The target is a DUF4262 domain-containing protein from Paeniglutamicibacter.

Target sequence: MNYLPCTDPEIAQILHPYREQINTNGFCLIHDSGQGGLQELCYTAGMTEHGLPELIARMEDFAGLPDGTPMLMAQLVVKLRELTEGYADGETHEVKGTWVRLSDQNLHIPLCGIALAMYGSSYRLLQVRPCANGPGTWKRGQAICLN

Starting minibinder sequence: EESFESPEERRAAIAEIRERYEAYVAERGISGPSIGYRVAYRLFKSPEYTESGYLSDRVVRRALAALRALRA

Predicted complex (target, then binder):
Amino acid sequence: MNYLPCTDPEIAQILHPYREQINTNGFCLIHDSGQGGLQELCYTAGMTEHGLPELIARMEDFAGLPDGTPMLMAQLVVKLRELTEGYADGETHEVKGTWVRLSDQNLHIPLCGIALAMYGSSYRLLQVRPCANGPGTWKRGQAICLN
Amino acid sequence: EESFESPEERRAAIAEIRERYEAYVAERGISGPSIGYRVAYRLFKSPEYTESGYLSDRVVRRALAALRALRA
Repeated sequence: MNYLPCTDPEIAQILHPYREQINTNGFCLIHDSGQGGLQELCYTAGMTEHGLPELIARMEDFAGLPDGTPMLMAQLVVKLRELTEGYADGETHEVKGTWVRLSDQNLHIPLCGIALAMYGSSYRLLQVRPCANGPGTWKRGQAICLN
Repeated sequence: EESFESPEERRAAIAEIRERYEAYVAERGISGPSIGYRVAYRLFKSPEYTESGYLSDRVVRRALAALRALRA
């Protein structure tokens, strides 16, 4: 992998604790609080270092989970990084009774700056969306939940 | 995964990205934007990153599409 990390000193300071988490755990989770009406988000950094897309979820999509969206995302990462073939747009996965679909469509999230600063042009992103009724198929460019 | 047809089109996209980031901050009255927003905005403001190939055409197009999709 030939990543070209951002060298800006202010950005490097911001990235330091996330880099430490990636060094320790193989990934990190970032919680953006949604101040000023921005959408509250949970997303990864570090998956790109394994040749995989970063994952992002809107906190509101998983409201009501007893352990919260960050726990769901952590459990999902643990499951997905063990897949021999990786993961891609349109796949459905189940984590402890919660079904999700991975989607690269309609991403309204310009704010994954942490991953962008770390990986630049190598950065890819999939949104984790709820999938209410088990495995289904989503076509690229159109979200169709079978249930 | 699409390239811009010209350098002028790419520069216009980056200018629009900057304008939309600034308008979003101004319209929402936020005193401290999210950490992801701050980092992304600093990258897109800097010729070092926008003119060096650090930000590919695909990344620029995705950022613009995402900003265009934000509600004012």

All structures and outcomes here come from comparing computed models, and none has been measured.

With I35V, G36Y and S56T together, predicted binding worsens sharply. The variant finds no reliable placement on the target. In the starting design, binder Ile35 rests against target Ile14 and binder Ser56 against target Ser121. Binder Gly36, in helix 2, lies close to the target's Asp32, Tyr43, Leu111 and Gly113. A tyrosine may not fit there, though the three substitutions cannot be judged separately. The starting sequence remains the working design.

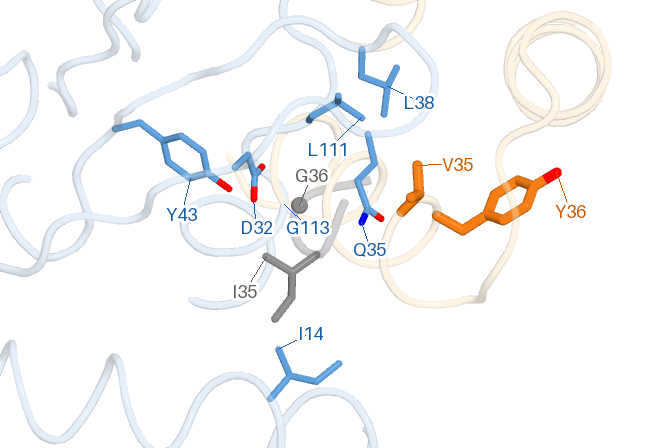
G36Y and I35V laid onto the earlier pose near target Ile14, Asp32, Tyr43 and Gly113, with old side chains gray, new ones orange and target residues blue. The close-ups each come from a single predicted structure, whose polar contacts are dashed; only those that persist from model to model count as bonds in the text.

The E48R substitution is predicted to leave affinity about where it was. Binder position 48, in helix 3, only grazes target Thr7 with either side chain, which probably explains why reversing its charge matters so little. The working design stays.

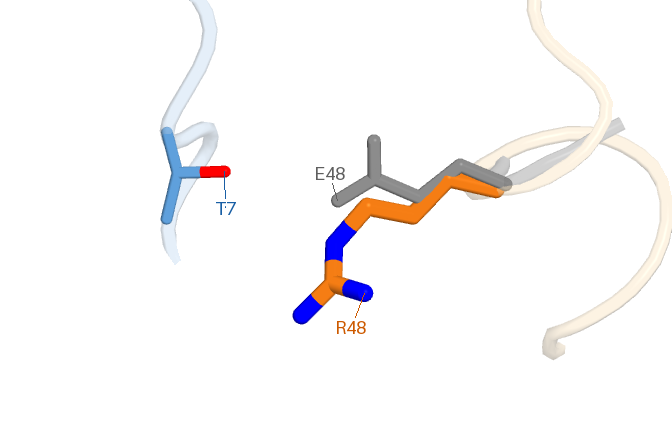
E48R beside target Thr7.

The variant carrying R42W, S56T and A69E, set against the working design, is a weaker predicted binder. Binder Arg42, in helix 2, forms salt bridges with target Asp8 and Glu10 and leans on Ile11. Tryptophan keeps only the Ile11 contact. Binder Thr56 still meets target Ser121, and position 69 has no lasting contact, so the lost charge pairing is the likeliest cause. None of the three is kept.

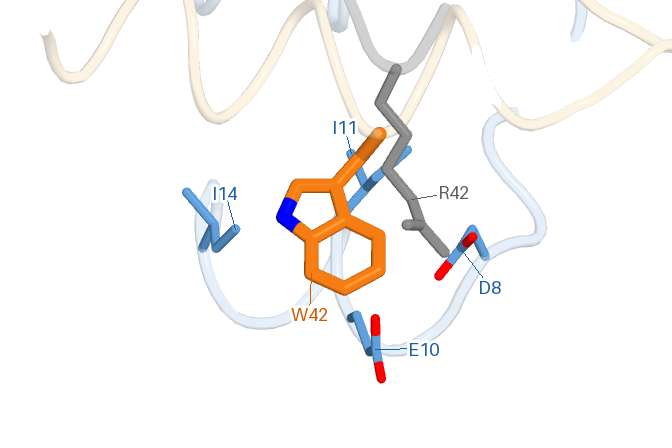
R42W with target Asp8, Glu10, Ile11 and Ile14.

The Y21F variant is essentially unchanged in modelled binding. Binder Tyr21, in helix 1, touches target Pro110, whereas phenylalanine, lacking the hydroxyl, makes no persistent contact. That touch appears dispensable here, and the working design retains tyrosine.

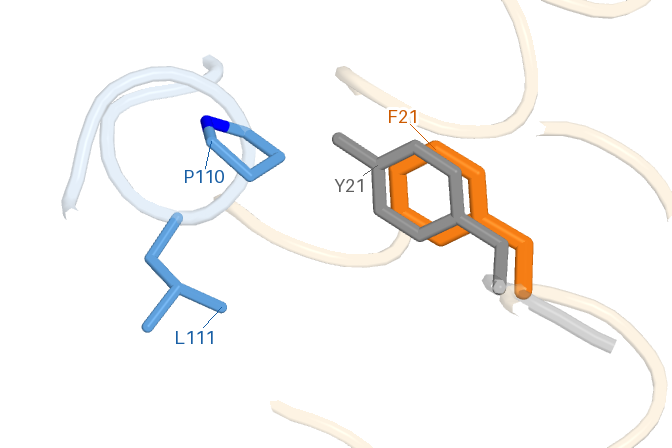
Y21F near target Pro110 and Leu111.

Next comes G32T with L43Q and A69S: this variant is expected to bind more weakly than the working design. Binder Leu43, in helix 2, sits in a hydrophobic patch formed by target Ile11, Leu116 and Ala117. Glutamine loses Ile11 and brings a polar amide into the patch, while binder Tyr49 loses its hydrogen bonds to the backbone of target Thr7 and Asp8. Binder positions 32 and 69 make little or no contact, so suspicion falls on L43Q. The variant is set aside.

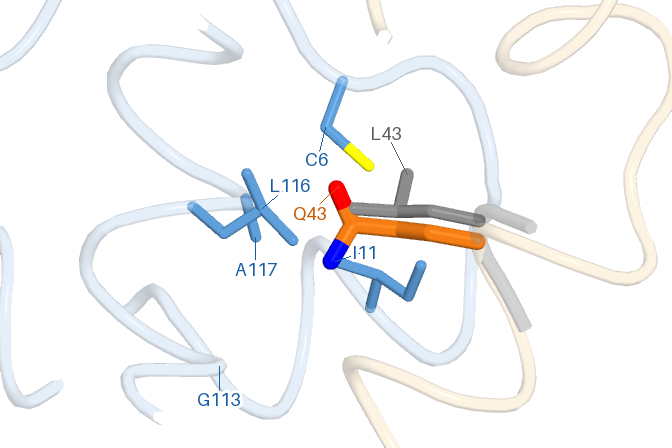
L43Q among target Ile11, Leu116 and Ala117.

With R62M, predicted binding holds. Binder Arg62, in helix 4, only skims target Asp104, Leu107 and Leu125, and methionine skims Leu125 alone. The charge seems to contribute little in this pose, and the working design is unaltered.

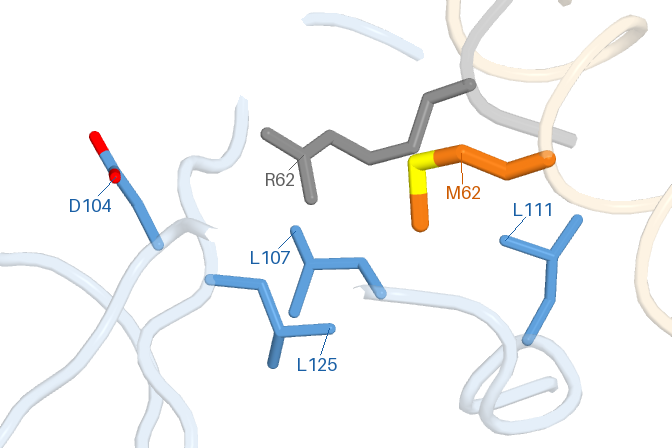
R62M near target Asp104, Leu107 and Leu125.

The R28I substitution largely spares predicted affinity. Binder Arg28, in helix 1, lies against target Gly36, which the shorter isoleucine scarcely reaches. This contact is apparently minor, and the substitution is not adopted.

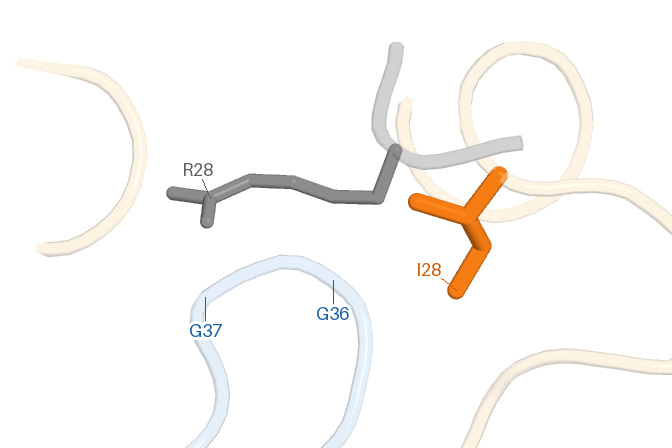
R28I beside target Gly36 and Gly37.

The L43E variant, compared with the working design, is a far weaker predicted binder. No dependable pose emerges. Binder Leu43 had been nestled among target Ile11, Leu116 and Ala117, where a carboxylate would probably shed water without finding a compensating charge. This single substitution strengthens the earlier suspicion about glutamine, and leucine stays.

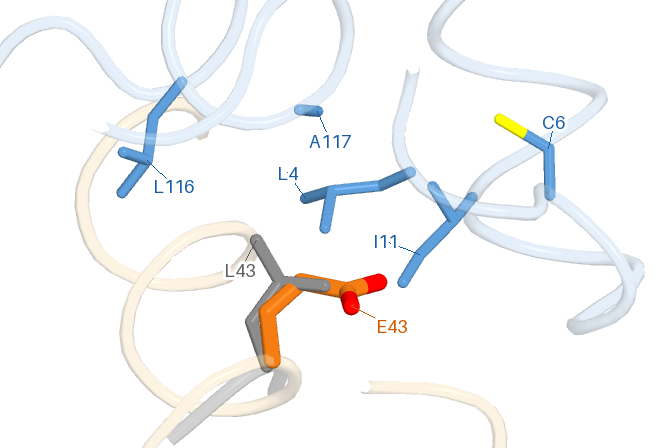
L43E with target Ile11, Leu116 and Ala117.

For the G32A variant, modelled binding is greatly improved. Binder Gly32, in the loop before helix 2, hardly meets target Gln35. Alanine settles against it and forms a backbone-to-backbone hydrogen bond. Farther away, binder Ala66 trades target His108 for Leu107. The added methyl group plausibly supplies contact while steadying a flexible loop. G32A enters the working design.

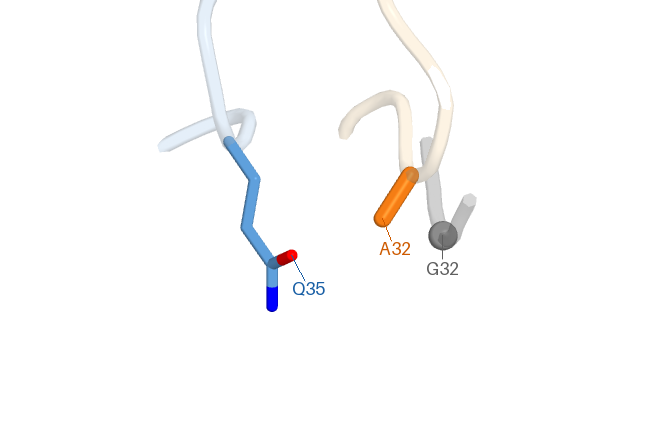
G32A beside target Gln35.

Combining S34R, R42A and L43Y gives a variant expected to bind much more weakly than the working design. Binder Arg34, in the same loop, gains a salt bridge to target Asp32 and hydrogen bonds to the backbone of Ser33 and Gln39. But binder Ala42 cannot pair with target Asp8 and Glu10, and the binder's new Tyr43 gives up target Ile11 and Leu116 while picking up Cys6. The helix 2 losses seem to outweigh whatever the arginine offers, and all three are dropped.

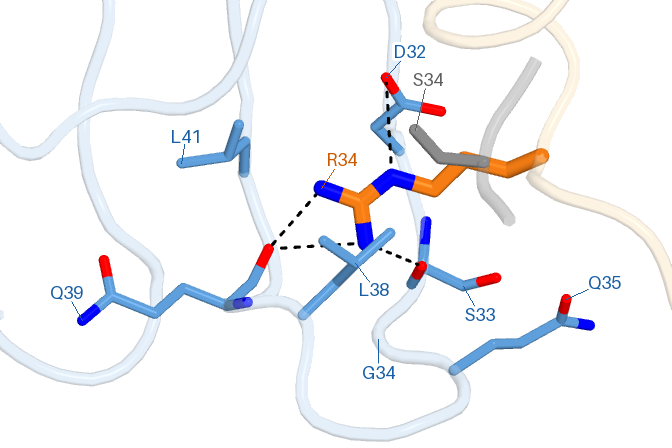
S34R with target Asp32, Ser33, Leu38 and Gln39.

With G36D, predicted binding worsens. In the working design, binder Gly36 hydrogen-bonds through its backbone to target Asp32 and Gly113. Aspartate makes side-chain hydrogen bonds to target Tyr43 and the backbone of Gly113 and Ile114, but puts a negative charge beside target Asp32. Repulsion and crowding probably cost more than the new bonds return, so glycine stays.

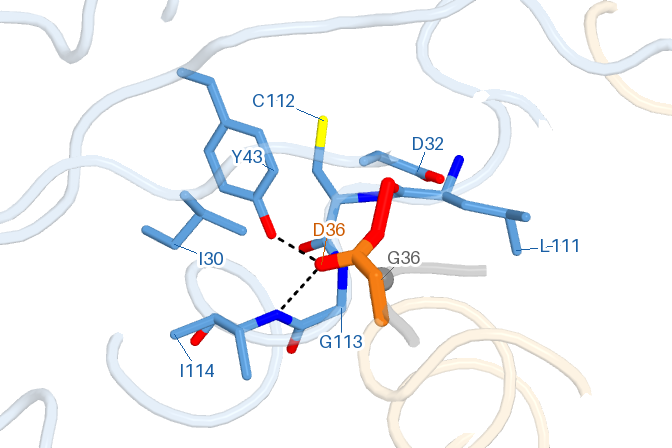
G36D among target Asp32, Tyr43, Gly113 and Ile114.

The V39H substitution severely compromises predicted affinity. Binder Val39, in helix 2, fits against target Ile11, Ile14 and Gly113. Histidine instead meets Ile14 and Ile114, and binder Ile35 and Arg42 lose interactions with target Asp32 and Asp8, respectively. The larger, polar ring likely disturbs how the helix sits, and it is not kept.

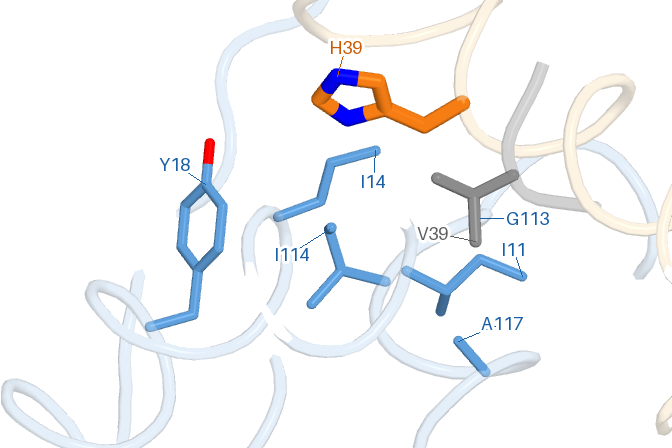
V39H with target Ile11, Ile14, Gly113 and Ile114.

The variant with R42K, L43W and R58D, set against the working design, is a much weaker predicted binder. Binder Lys42 preserves the salt bridges to target Asp8 and Glu10. Binder Trp43, however, loses target Ile11, and binder Asp58, in helix 4, loses arginine's hydrogen bond to the backbone of target Tyr123. Binder Ile35 and Gly36 also release target Asp32. An oversized tryptophan could be displacing helix 2, but its share is not isolated. The working design stands.

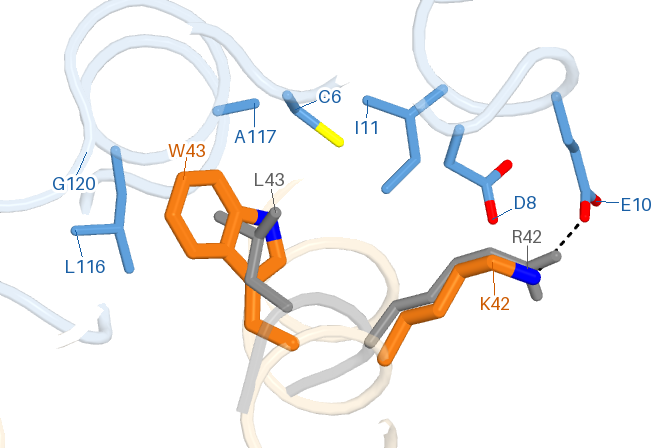
R42K and L43W with target Asp8, Glu10, Ile11, Leu116 and Ala117.

The V39T variant is about unchanged in modelled binding. Binder Thr39 keeps valine's contact with target Gly113 but not those with Ile11 and Ile14, while small contacts shift elsewhere. Threonine has nearly valine's shape, so the contrast with histidine suggests that size matters more here than strict hydrophobicity. Valine is retained.

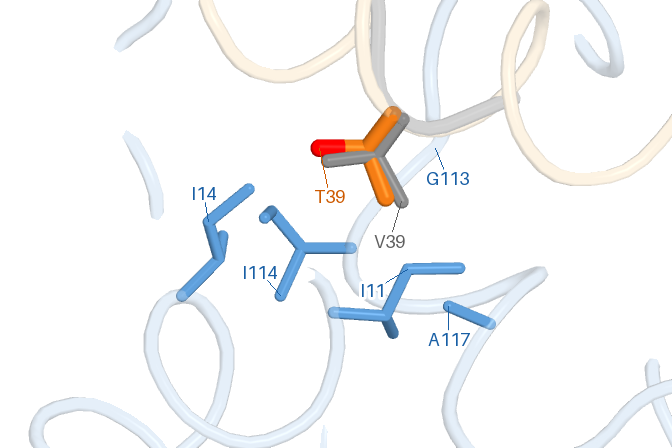
V39T near target Ile11, Ile14 and Gly113.

The R42L variant is expected to bind far more weakly than the working design. Binder Leu42 still touches target Glu10 and Ile11, but the salt bridges to Asp8 and Glu10 are gone, as is binder Gly36's hydrogen bond to target Gly113. With position 42 changed alone, this is the clearest sign that nonpolar contact cannot replace its positive charge. Arginine stays.

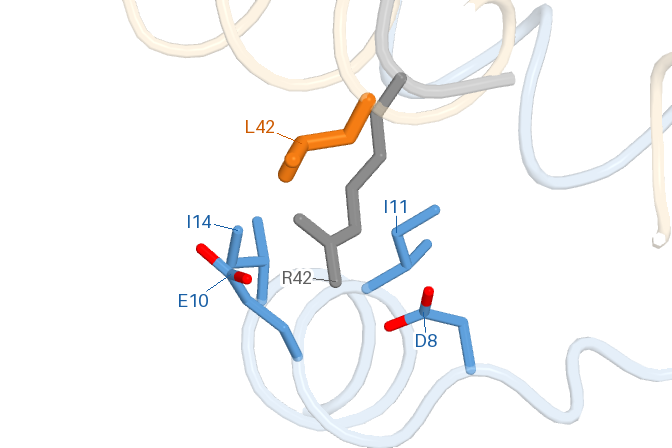
R42L with target Asp8, Glu10 and Ile11.

With I30Y, predicted binding declines. Binder Ile30, in the loop after helix 1, rests on target Gly36. Tyrosine keeps that contact and adds a backbone hydrogen bond to the same residue. Elsewhere, binder Ile35 loses its bond to target Asp32, and binder Gly53 and Tyr54 lose bonds to target Ser121. Accommodating the ring may shift the whole binder, and the substitution is discarded.

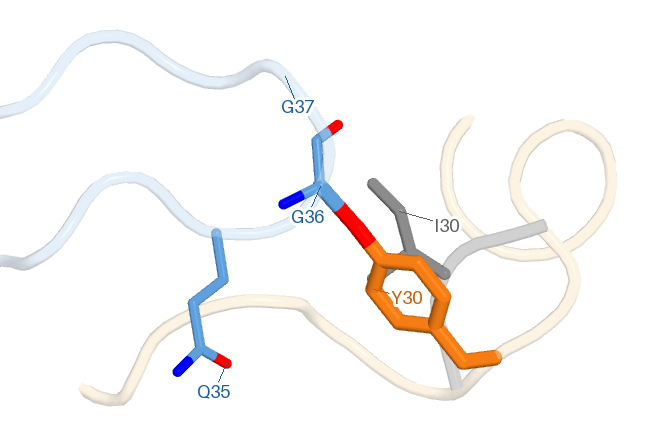
I30Y near target Gln35, Gly36 and Gly37, with the old binder laid onto the new pose.

The A69Y substitution boosts predicted affinity. Binder position 69, in helix 4, touches target Leu107 both before and after. An aromatic ring could cover more of that leucine than a methyl group does, but the contacts alone do not explain the gain, especially as some backbone hydrogen bonds to target Ser121 disappear. A69Y joins G32A in the working design.

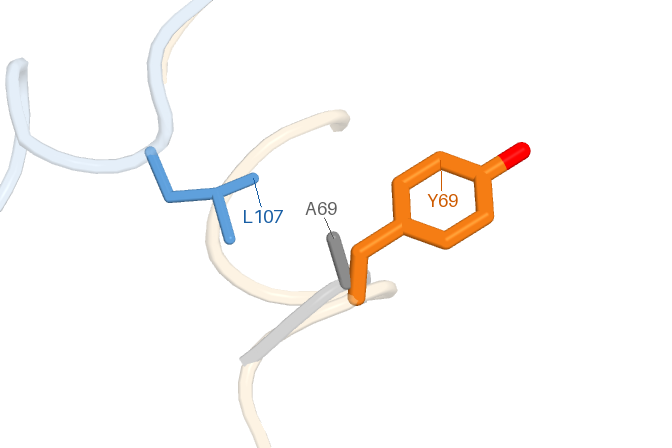
A69Y beside target Leu107.

The variant combining G36D, V39I and Y54F, against this updated working design, is a far weaker predicted binder. Binder Asp36 again sits beside the like charge of target Asp32, and the larger binder Ile39 adds contact with target Ile114. Binder Phe54, in the loop before helix 4, loses tyrosine's hydrogen bond to the backbone of target Ala117 but lies against Leu4, Pro5, Cys6, Ala117 and Gly120. G36D, already unfavorable alone, is the leading suspect, perhaps compounded by bulk at 39. Nothing is carried forward.

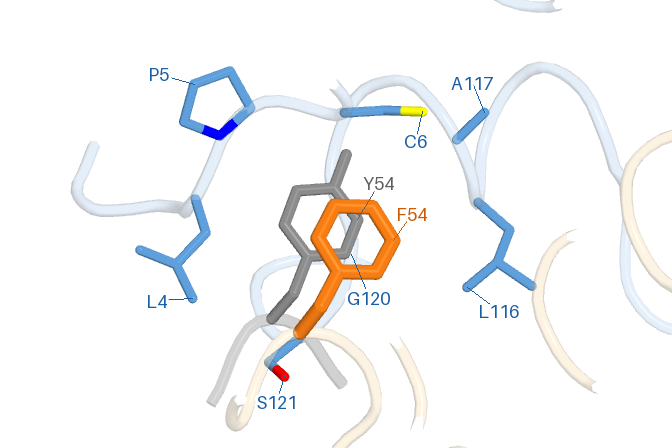
Y54F with target Leu4, Pro5, Cys6, Ala117 and Gly120.

For the variant with Y54F, V59T and R62Q, modelled binding is improved. Binder Phe54 rests on target Ala117 and Gly120 and keeps its backbone bond to Ser121, while losing the Leu4 contact and tyrosine's bond to Ala117. In helix 4, binder Thr59 only brushes the target, as valine did. Binder Gln62 stays against target Ile109 but gives up the salt bridge and hydrogen bond that arginine had come to make with Asp104. Binder Tyr24 gains a hydrogen bond to the backbone of target Leu38. These contacts do not clearly explain the gain, and no one substitution can be credited. All three enter the working design.

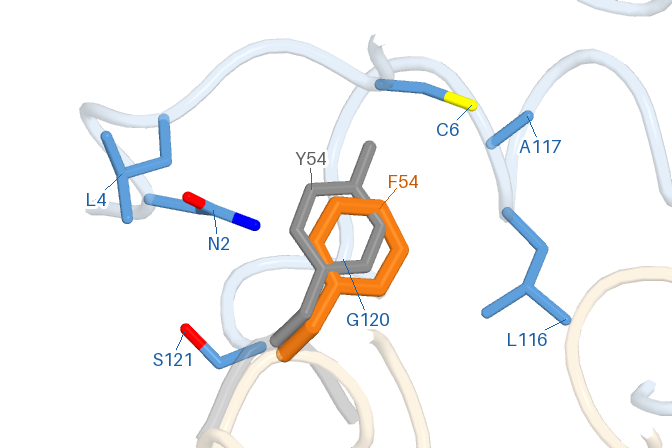
Y54F near target Leu4, Ala117, Gly120 and Ser121.

The best design overall carries G32A, Y54F, V59T, R62Q and A69Y. It has a confidently modelled interface and is predicted to bind far better than the start.

Final sequence: EESFESPEERRAAIAEIRERYEAYVAERGISAPSIGYRVAYRLFKSPEYTESGFLSDRTVRQALAALRYLRA

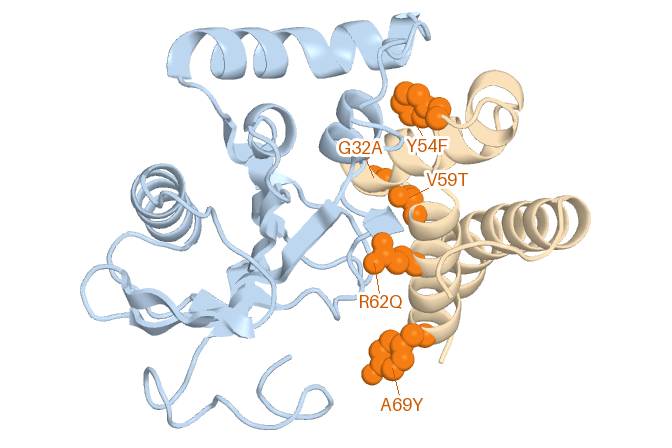
The final complex, with the target pale blue, the binder pale orange and side chains that differ from the start as orange spheres.

The predictions favor a binder anchored by a closely fitting helix 2. They favor glycine at 36 against target Asp32 and Gly113, a compact valine or threonine at 39, and leucine at 43 in the target's Ile11, Leu116 and Ala117 patch. Position 42 appears to need a positive charge facing target Asp8 and Glu10, with arginine the best-supported choice.

Around that core, they favor alanine at binder position 32 against target Gln35 and tyrosine at 69 against target Leu107. Phe54, Thr59 and Gln62 are supported only as a set, while binder positions 21, 28 and 48 tolerate the changes tried.

The predictions argue against an acid at binder position 36 or 43, an uncharged residue at 42, histidine at 39 and tyrosine at 30. Glutamine at 43 and large rings at 36 or 43 also look unfavorable, though these were seen only in combinations.